User: The target is peptidyl-tRNA hydrolase: MGLKQVLLLRDDVGMSCGKMISQGSHACLKAYRKLEDGKAEEWLNTGGKKIALAVSEEELIKRFQRAKDQGLTAAMVKDAGMTEIEPGTKTAAAIGPDKESEVDKVTGDLKLMK

The starting nanobody, numbered sequentially like the target, is: QVQLVESGGGLVQPGGSLRLSCAASGIDIRYAILGWYRQAPGKQRELVARSLSDKYTEYADSVKGRFTISRDNDKSTVYLQMNSLKPEDTAVYYCNINWDDDDDPGPAESWGQGTQVTVSS

Here is the predicted structure of the unmutated complex.
């Protein structure tokens, strides 16, 4: 039973491919910094599996909260460059790395990022 | 210090209604994730309703169409209107404030003490 991280990427805000990569990378690193001792090594030693999924704003927020309800590692990314005056736009999140079956309960019905 | 004060629980007959309130002090709830959870005897705590923003809400399937979460940001209060109550709704109901901001240090999740709702004929 392997570990998996899912990156949730907003596909409804007009991000370029490069911006999606940078925002997903931020999410991955924020979640990594939250990991308990030994889990990062276990994940990396088994290939560091990551899956990128496409989400709307509503899906992003709901799945982030569901992950927290299930006790999964979760991190949210905001990009201040999307909004000049208001709080930053939520652009991405990471769920996990955690046991693949538990991550799938929260994210398994979401579509892969194109 | 954040404090959550719940009210509105009680004993009601099946088919009846109750309105739960949760007043938050020491915090601005405008950007908070607001929730009601419940725990029945012998069961795990479960989400009942969540207000993700002024626009997005989420409900447990068992309460859709009967319960409505709402918020009053000016009064820092969240409500749960419960209609068409059933014996299966009997539980301790908890108010929850959480955040979609995970910066450290950042705002902490907070829970109320719970209020009993009993639906019995």
């Amino acid at each position: 039973m392997g570990l998996k991280q899912v990156l949730l990427l907003r596909d409804d805000v007009g991000m370029s491919c490069g911006k999606m990569i940078s925002q997903g990378s931020h999410a991955c690193l924020k979640a990594y910094r939250k990991l308990e001792d030994g889990k990062a090594e276990e994940w990396l030693n088994t290939g560091g599996k990551k899956i990128a999924l496409a989400v709307s704003e509503e899906e992003l927020i709901k799945r982030f909260q569901r992950a927290k309800d299930q006790g999964l590692t979760a991190a949210m990314v905001k990009d201040a460059g999307m909004t000049e005056i208001e709080p930053g736009t939520k652009t991405a999140a990471a769920i996990g790395p955690d046991k693949e079956s538990e991550v799938d309960k929260v994210t398994g019905d979401l579509k892969l990022m194109k | 210090q954040v404090q959550l004060v719940e009210s509105g629980g009680g004993l009601v007959q099946p088919g009846g209604s109750l309105r739960l309130s949760c007043a938050a002090s020491g915090i601005d709830i405008r950007y908070a994730i607001l929730g009601w959870y419940r725990q029945a005897p012998g069961k795990q705590r479960e989400l009942v309703a969540r207000s993700l923003s002024d626009k997005y809400t989420e409900y447990a399937d068992s309460v859709k169409g009967r319960f409505t979460i709402s918020r009053d940001n000016d009064k820092s209060t969240v409500y749960l209107q419960m209609n068409s109550l059933k014996p299966e709704d009997t539980a301790v109901y908890y108010c929850n404030i959480n955040w979609d901001d995970d910066d450290d240090p950042g705002p902490a999740e907070s829970w109320g003490q719970g209020t009993q709702v009993t639906v019995s004929s």

Expert: All structures and binding effects here are computed predictions rather than measurements.

User: The first round puts tryptophan in place of binder Asp101, which grazes target Lys78, and glutamate in place of Asp102, which salt-bridges target Lys30 and Lys34 and contacts Ala75 and Met76. Is this tolerated without loss of predicted affinity?

Expert: No, predicted affinity falls, so the parent sequence stays. Trp101 rests against target Lys78, but Glu102 only brushes Lys30. The binder shifts and loses hydrogen bonds to target Glu57 and Asp69, suggesting that the bulkier loop fits differently.

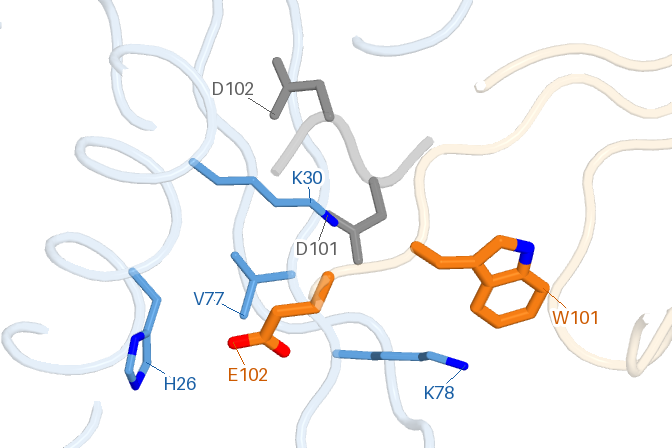
The Trp101 and Glu102 edits near target Lys30 and Lys78, with old side chains gray, new ones orange and target residues blue. Throughout, dashed lines are the polar contacts of just the one model drawn; the text counts only contacts that most of the models share.

User: Next come asparagine in place of Ile33, which touches target Gln65, leucine in place of the salt-bridging Asp102, and lysine in place of Pro107, which has no steady contact. By your best estimate, do they strengthen, weaken or preserve binding?

Expert: They strengthen it, by this estimate, and all three enter the parent sequence. Asn33 still touches target Gln65, Leu102 meets Lys78, and Lys107 finds no lasting partner. Binder Asp101 now bridges target Lys30 and Lys34, which may compensate for losing Asp102, though no single edit can be credited.

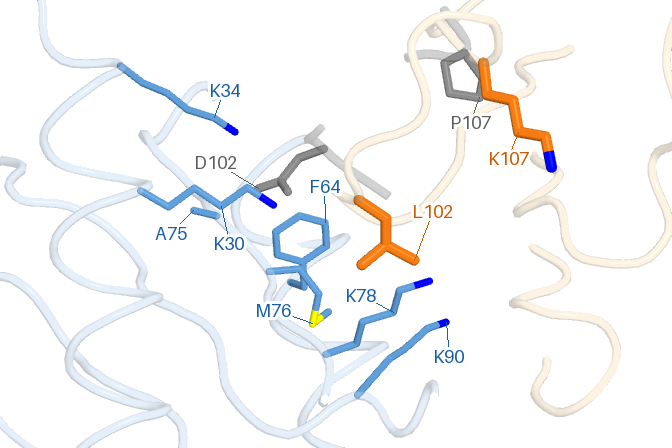
The Leu102 and Lys107 edits, with target Lys30, Lys34 and Lys78.

User: Consider arginine in place of Tyr56, which contacts target Glu57, Glu58 and Ile61, and valine in place of Asp101, which bridges those two lysines. Do they raise, lower or preserve binding?

Expert: They lower predicted binding sharply, leaving no reliable placement for the binder. Valine cannot pair with the lysines, a plausible cost, though arginine may also contribute.

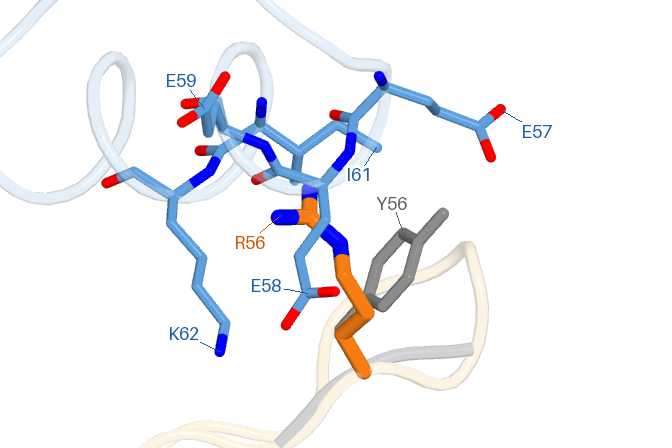
The Arg56 edit, with target Glu57, Glu58 and Ile61.

User: Take glycine in place of Tyr56, which hydrogen-bonds to target Glu57, and methionine in place of binder Glu58, which touches target Lys62 and bridges Arg66. Is this variant an upgrade or a downgrade?

Expert: A large predicted downgrade, with no dependable bound arrangement. Removing both a ring and a charge pair probably loosens CDR2's hold on this target helix.

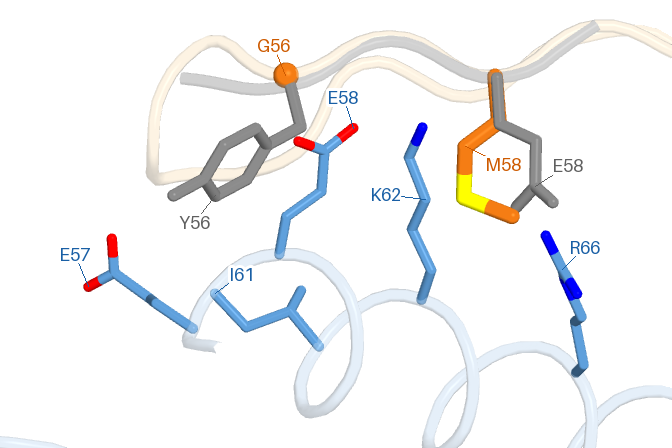
The Gly56 and Met58 edits, with target Glu57, Lys62 and Arg66.

User: Binder Arg50 bridges target Asp69, Trp99 grazes Lys68, and Asp101 bridges Lys30 and Lys34. Are glutamine in place of both Arg50 and Trp99, and isoleucine in place of Asp101, tolerated?

Expert: No, expected affinity drops steeply, and the binder's position becomes uncertain. Neutral side chains cannot keep those salt bridges, which may explain it.

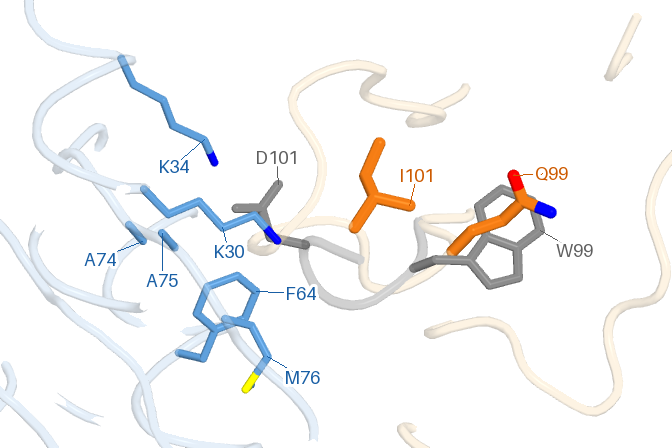
The Ile101 and Gln99 edits, with target Lys30, Lys34 and Phe64.

User: Now try histidine in place of Arg50, asparagine in place of Tyr56 and glutamine in place of Asp100. The old residues' partners include target Asp69, Glu57 and Lys90, respectively. What is your estimate for binding?

Expert: Much weaker, by this estimate, and no convincing complex emerges. Two salt bridges and an aromatic contact are at stake together, so the blame cannot be divided.

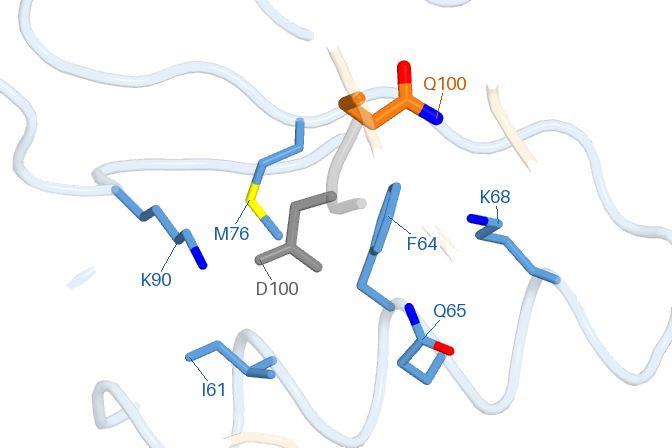
The Gln100 edit, with target Phe64, Met76 and Lys90.

User: Consider valine in place of Thr57, whose backbone bonds to target Lys62, tyrosine in place of the lysine-bridging Asp101, and histidine in place of Leu102, which touches target Lys78. Does binding rise, fall or hold?

Expert: It is predicted to fall. Val57 keeps the backbone bond, Tyr101 lies against target Lys78, and His102 has no stable contact. Abandoning the bridges from position 101 is a likely cost.

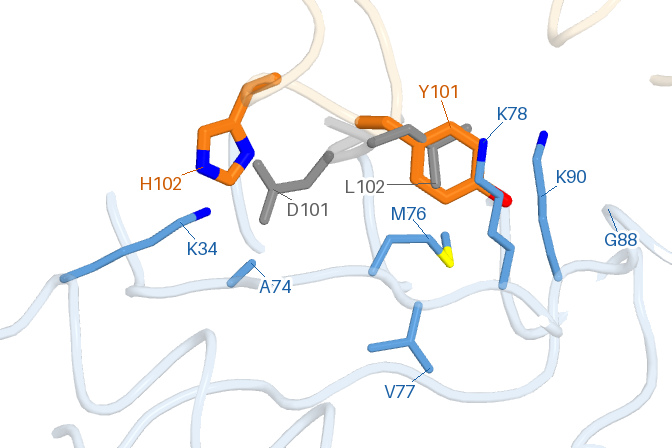
The Tyr101 and His102 edits, with target Lys34, Met76 and Lys78.

User: Pair tyrosine in place of that same Asp101 with glutamine in place of Asn98, which hydrogen-bonds to target Gln65 and Lys68. Upgrade or downgrade?

Expert: A major downgrade in the prediction. Gln98 keeps both bonds, but Tyr101 moves to target Lys78, Glu84 and Pro87. The binder shifts, and its Tyr37 loses packing against target Asp69. The ring's contacts apparently cannot replace the aspartate's charge pairs.

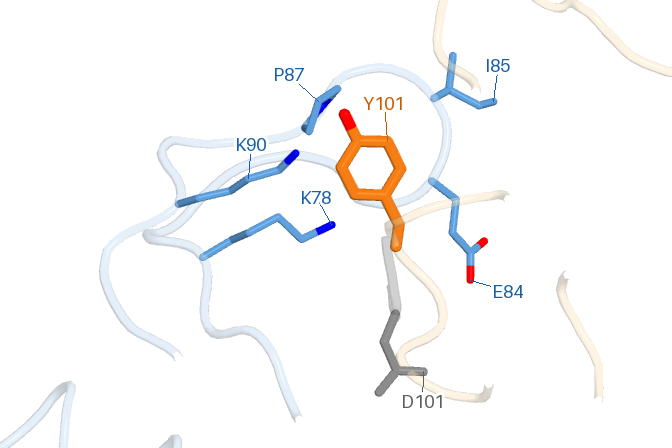
The Tyr101 edit, with target Lys78, Glu84 and Pro87.

User: Binder Leu52 touches target Ile61, Lys62 and Gln65, while Tyr56 bonds to target Glu57 and touches Glu58 and Ile61. Are isoleucine in place of Leu52 and phenylalanine in place of Tyr56 tolerated?

Expert: Yes, and predicted affinity even improves, so both join the parent sequence. Ile52 keeps target Ile61 and Lys62, and Phe56 lies against target Glu57 and Glu58, suggesting that the hydroxyl is dispensable. Farther away, binder Leu102 gains target Met76 and Lys90, and binder Asp104 bridges Lys78. The two edits together may let CDR3 settle better.

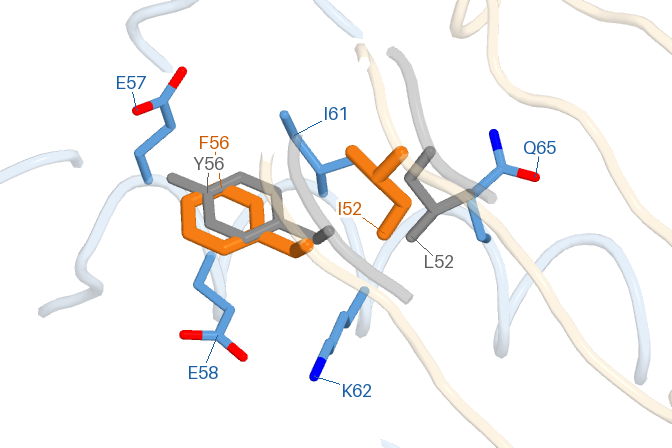
The Ile52 and Phe56 edits, with target Glu57, Glu58, Ile61 and Lys62.

User: Next is glutamine in place of both Thr57 and Asp101, with tryptophan in place of Asp100. Thr57's backbone bonds to target Lys62, and the aspartates bridge target Lys30, Lys34 and Lys90. Would you expect stronger, weaker or unchanged binding?

Expert: Far weaker, by this estimate, with no trustworthy docking. The loop loses two negative charges facing a lysine-rich patch, which probably matters most.

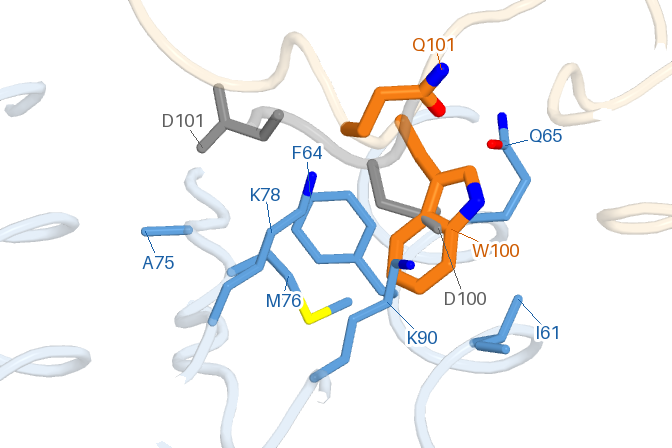
The Trp100 and Gln101 edits, with target Phe64, Met76 and Lys90.

User: Consider lysine in place of Phe56, glutamine in place of binder Glu58 and tryptophan in place of Asp100. Their current partners include target Glu57, Arg66 and Lys90, respectively. What happens to binding?

Expert: Modelled binding drops greatly, and the complex is unresolved. Lysine might suit the nearby target glutamates, but apparently cannot offset losing a ring and two salt bridges.

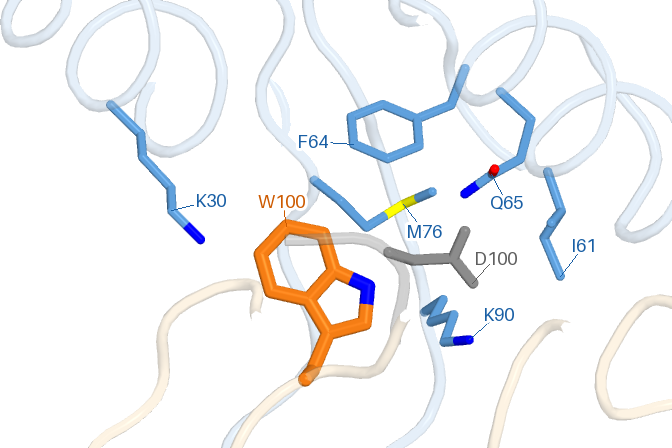
The Trp100 edit, with target Phe64, Gln65 and Lys90.

User: Take leucine in place of Ile52 and tyrosine in place of Phe56, both contacting the target's Glu57 to Lys62 stretch, plus aspartate in place of Asn98, which bonds to target Gln65. Upgrade or downgrade?

Expert: A steep computed downgrade. Tyr56 regains its bond to target Glu57 and Asp98 bridges Lys68, but binder Tyr37 loses target Asp69 and Thr57 loses Lys62. Since the other two edits merely restore the previous parent sequence, the size of the drop suggests that Asp98 hurts despite its salt bridge.

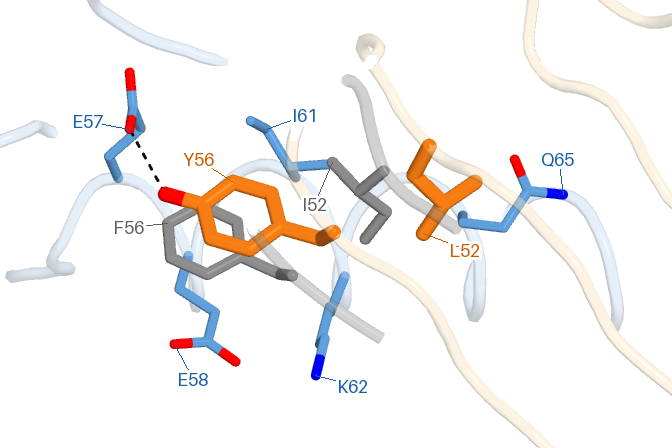
The Leu52 and Tyr56 edits, with target Glu57, Ile61 and Gln65.

User: Binder Asn98 bonds to target Gln65, and Leu102 nestles among target Met76, Lys78 and Lys90. Are glutamine in place of Asn98 and phenylalanine in place of Leu102 tolerated?

Expert: No, much of the predicted affinity is lost, and no clear binding mode remains. Both replacements keep the general chemistry but add size, so crowding is possible.

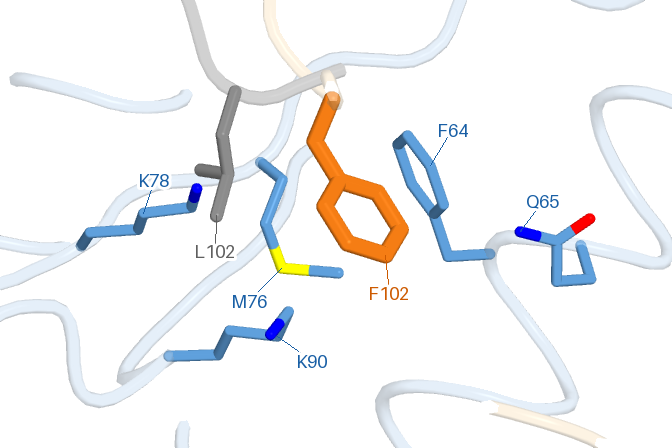
The Phe102 edit, with target Phe64, Met76 and Lys78.

User: With those same contacts at stake, what is your estimate for leucine in place of Asn98 and phenylalanine in place of Leu102?

Expert: Binding weakens greatly, by this estimate, again without a settled placement. Leucine's side chain cannot hydrogen-bond to target Gln65, but Phe102 appears in both rounds and could account for both losses.

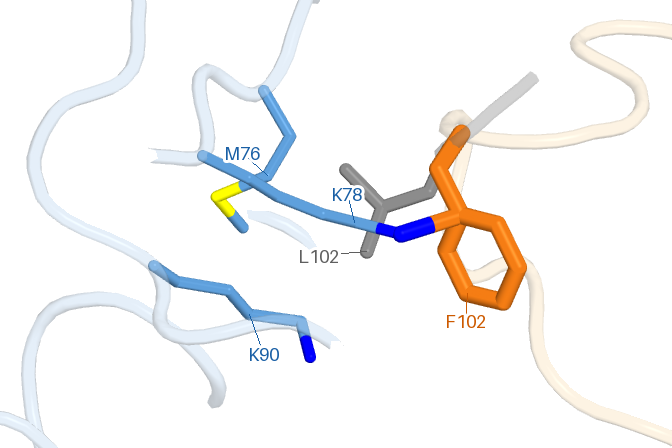
The Phe102 edit, with target Met76, Lys78 and Lys90.

User: Consider leucine in place of Asp100, which contacts target Phe64, Gln65, Met76 and Lys90, and tyrosine in place of Glu109, which skims target Lys68. Do they raise, lower or preserve binding?

Expert: They lower computed binding severely, leaving the new contacts uncertain. Leucine could suit target Phe64 and Met76, but offers neither the hydrogen bond to Gln65 nor the bridge to Lys90, a likely reason.

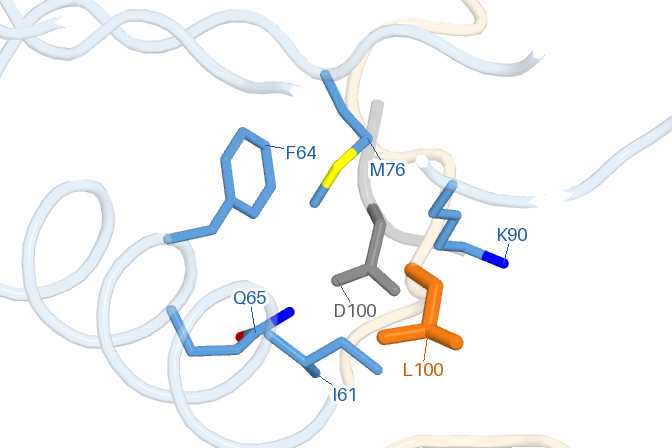
The Leu100 edit, with target Phe64, Gln65, Met76 and Lys90.

User: Try phenylalanine in place of Ile52, which touches target Ile61 and Lys62, with tyrosine in place of Leu102 and leucine in place of Asp104, both partners of target Lys78. Upgrade or downgrade?

Expert: A large modelled downgrade. Phe52 keeps its neighbors and adds target Gln65, but Tyr102 and Leu104 make no lasting contact, and binder Asp100 and Asp101 each lose a hydrogen bond. The damage seems to lie in CDR3.

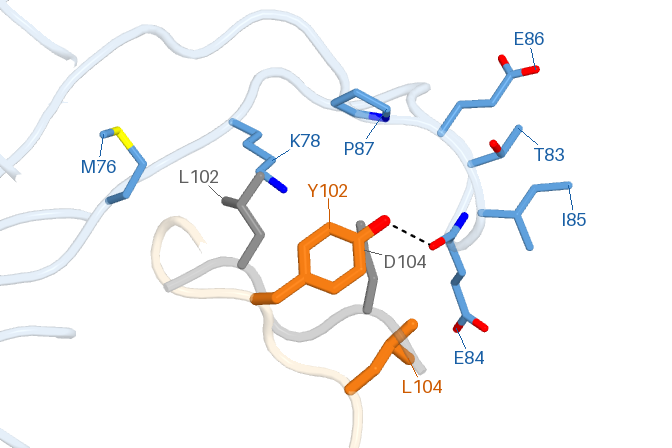
The Tyr102 and Leu104 edits, with target Met76, Lys78 and Glu84.

User: Binder Asn33 brushes target Ile61 and Gln65, while Asp100 and Asp104 bridge target Lys90 and Lys78. Are valine in place of Asn33 and serine in place of both aspartates tolerated?

Expert: No, predicted affinity falls heavily, and the binder has no assured position. Serine is polar but uncharged, so the missing bridges are the likeliest cause.

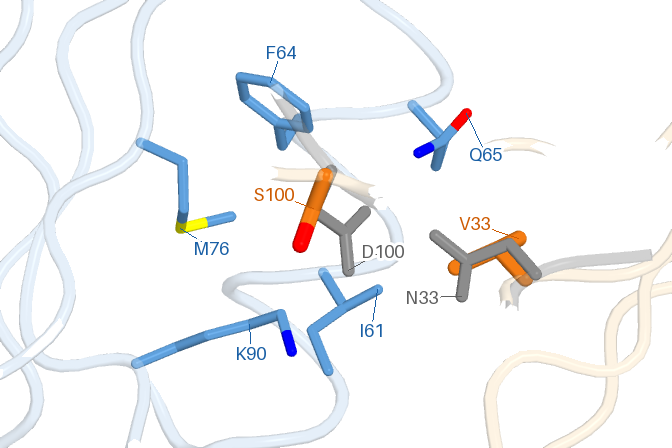
The Ser100 and Val33 edits, with target Ile61, Gln65 and Lys90.

User: What do you estimate for tyrosine in place of each of binder Asn33, Phe56 and Glu58? The first grazes target Ile61 and Gln65, the second touches target Glu57 and Glu58, and the third bridges target Arg66.

Expert: Much weaker binding, by this estimate, with no reliable complex. Tyr56 is accommodated in earlier parent sequences, so suspicion falls on bulk at position 33 or the lost bridge to target Arg66.

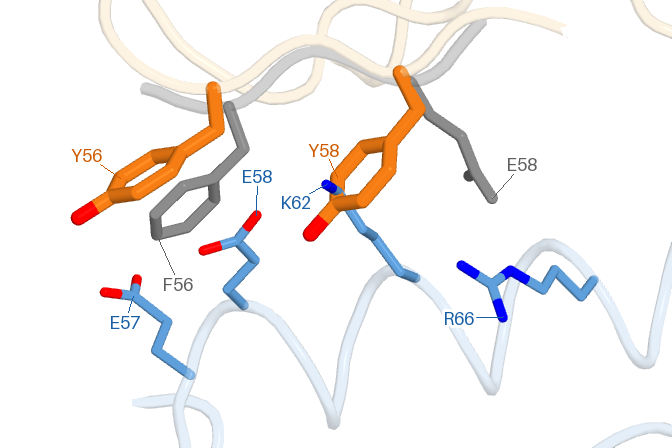
The Tyr56 and Tyr58 edits, with target Glu57, Lys62 and Arg66.

User: Which design comes out best, and what does this target want?

Expert: The parent sequence from round nine comes out best: QVQLVESGGGLVQPGGSLRLSCAASGIDIRYANLGWYRQAPGKQRELVARSISDKFTEYADSVKGRFTISRDNDKSTVYLQMNSLKPEDTAVYYCNINWDDLDDPGKAESWGQGTQVTVSS

It carries Asn33, Ile52, Phe56, Leu102 and Lys107, and is predicted to bind far better than the start, with a confidently modelled interface.

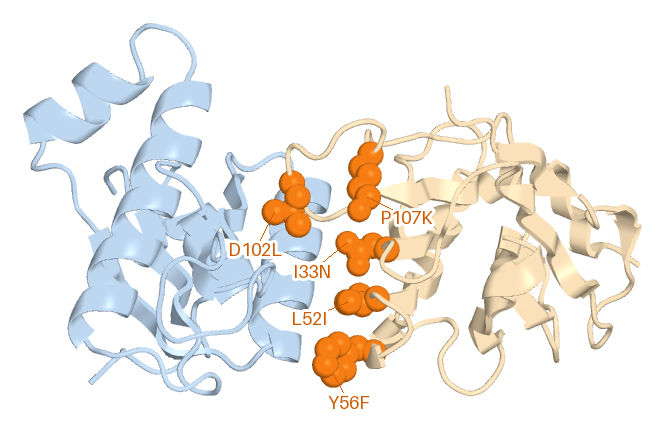
The final complex, with the target pale blue, the binder pale orange and side chains that differ from the start as orange spheres.

The predictions favor an acidic CDR3 facing the target's lysines: Asp100 pairs with Lys90, Asp101 with Lys30 and Lys34, Asp103 with Lys30, and Asp104 with Lys78. They also favor leucine at 102, against target Met76 and neighboring lysines, and a small neutral amide at 98 for target Gln65.

Along the target helix, they favor hydrophobic packing from binder Ile52 and Phe56, surrounded by complementary charges: binder Arg50 with target Asp69, Lys55 with Glu57, and Glu58 with Arg66. Binder Tyr37 and the Thr57 backbone add hydrogen bonds.

They disfavor neutralizing binder positions 50, 58, 100, 101 or 104, removing the ring at 56, replacing Asn98, or putting an aromatic residue at 102. Because every round combines edits, these preferences for individual positions remain inferences.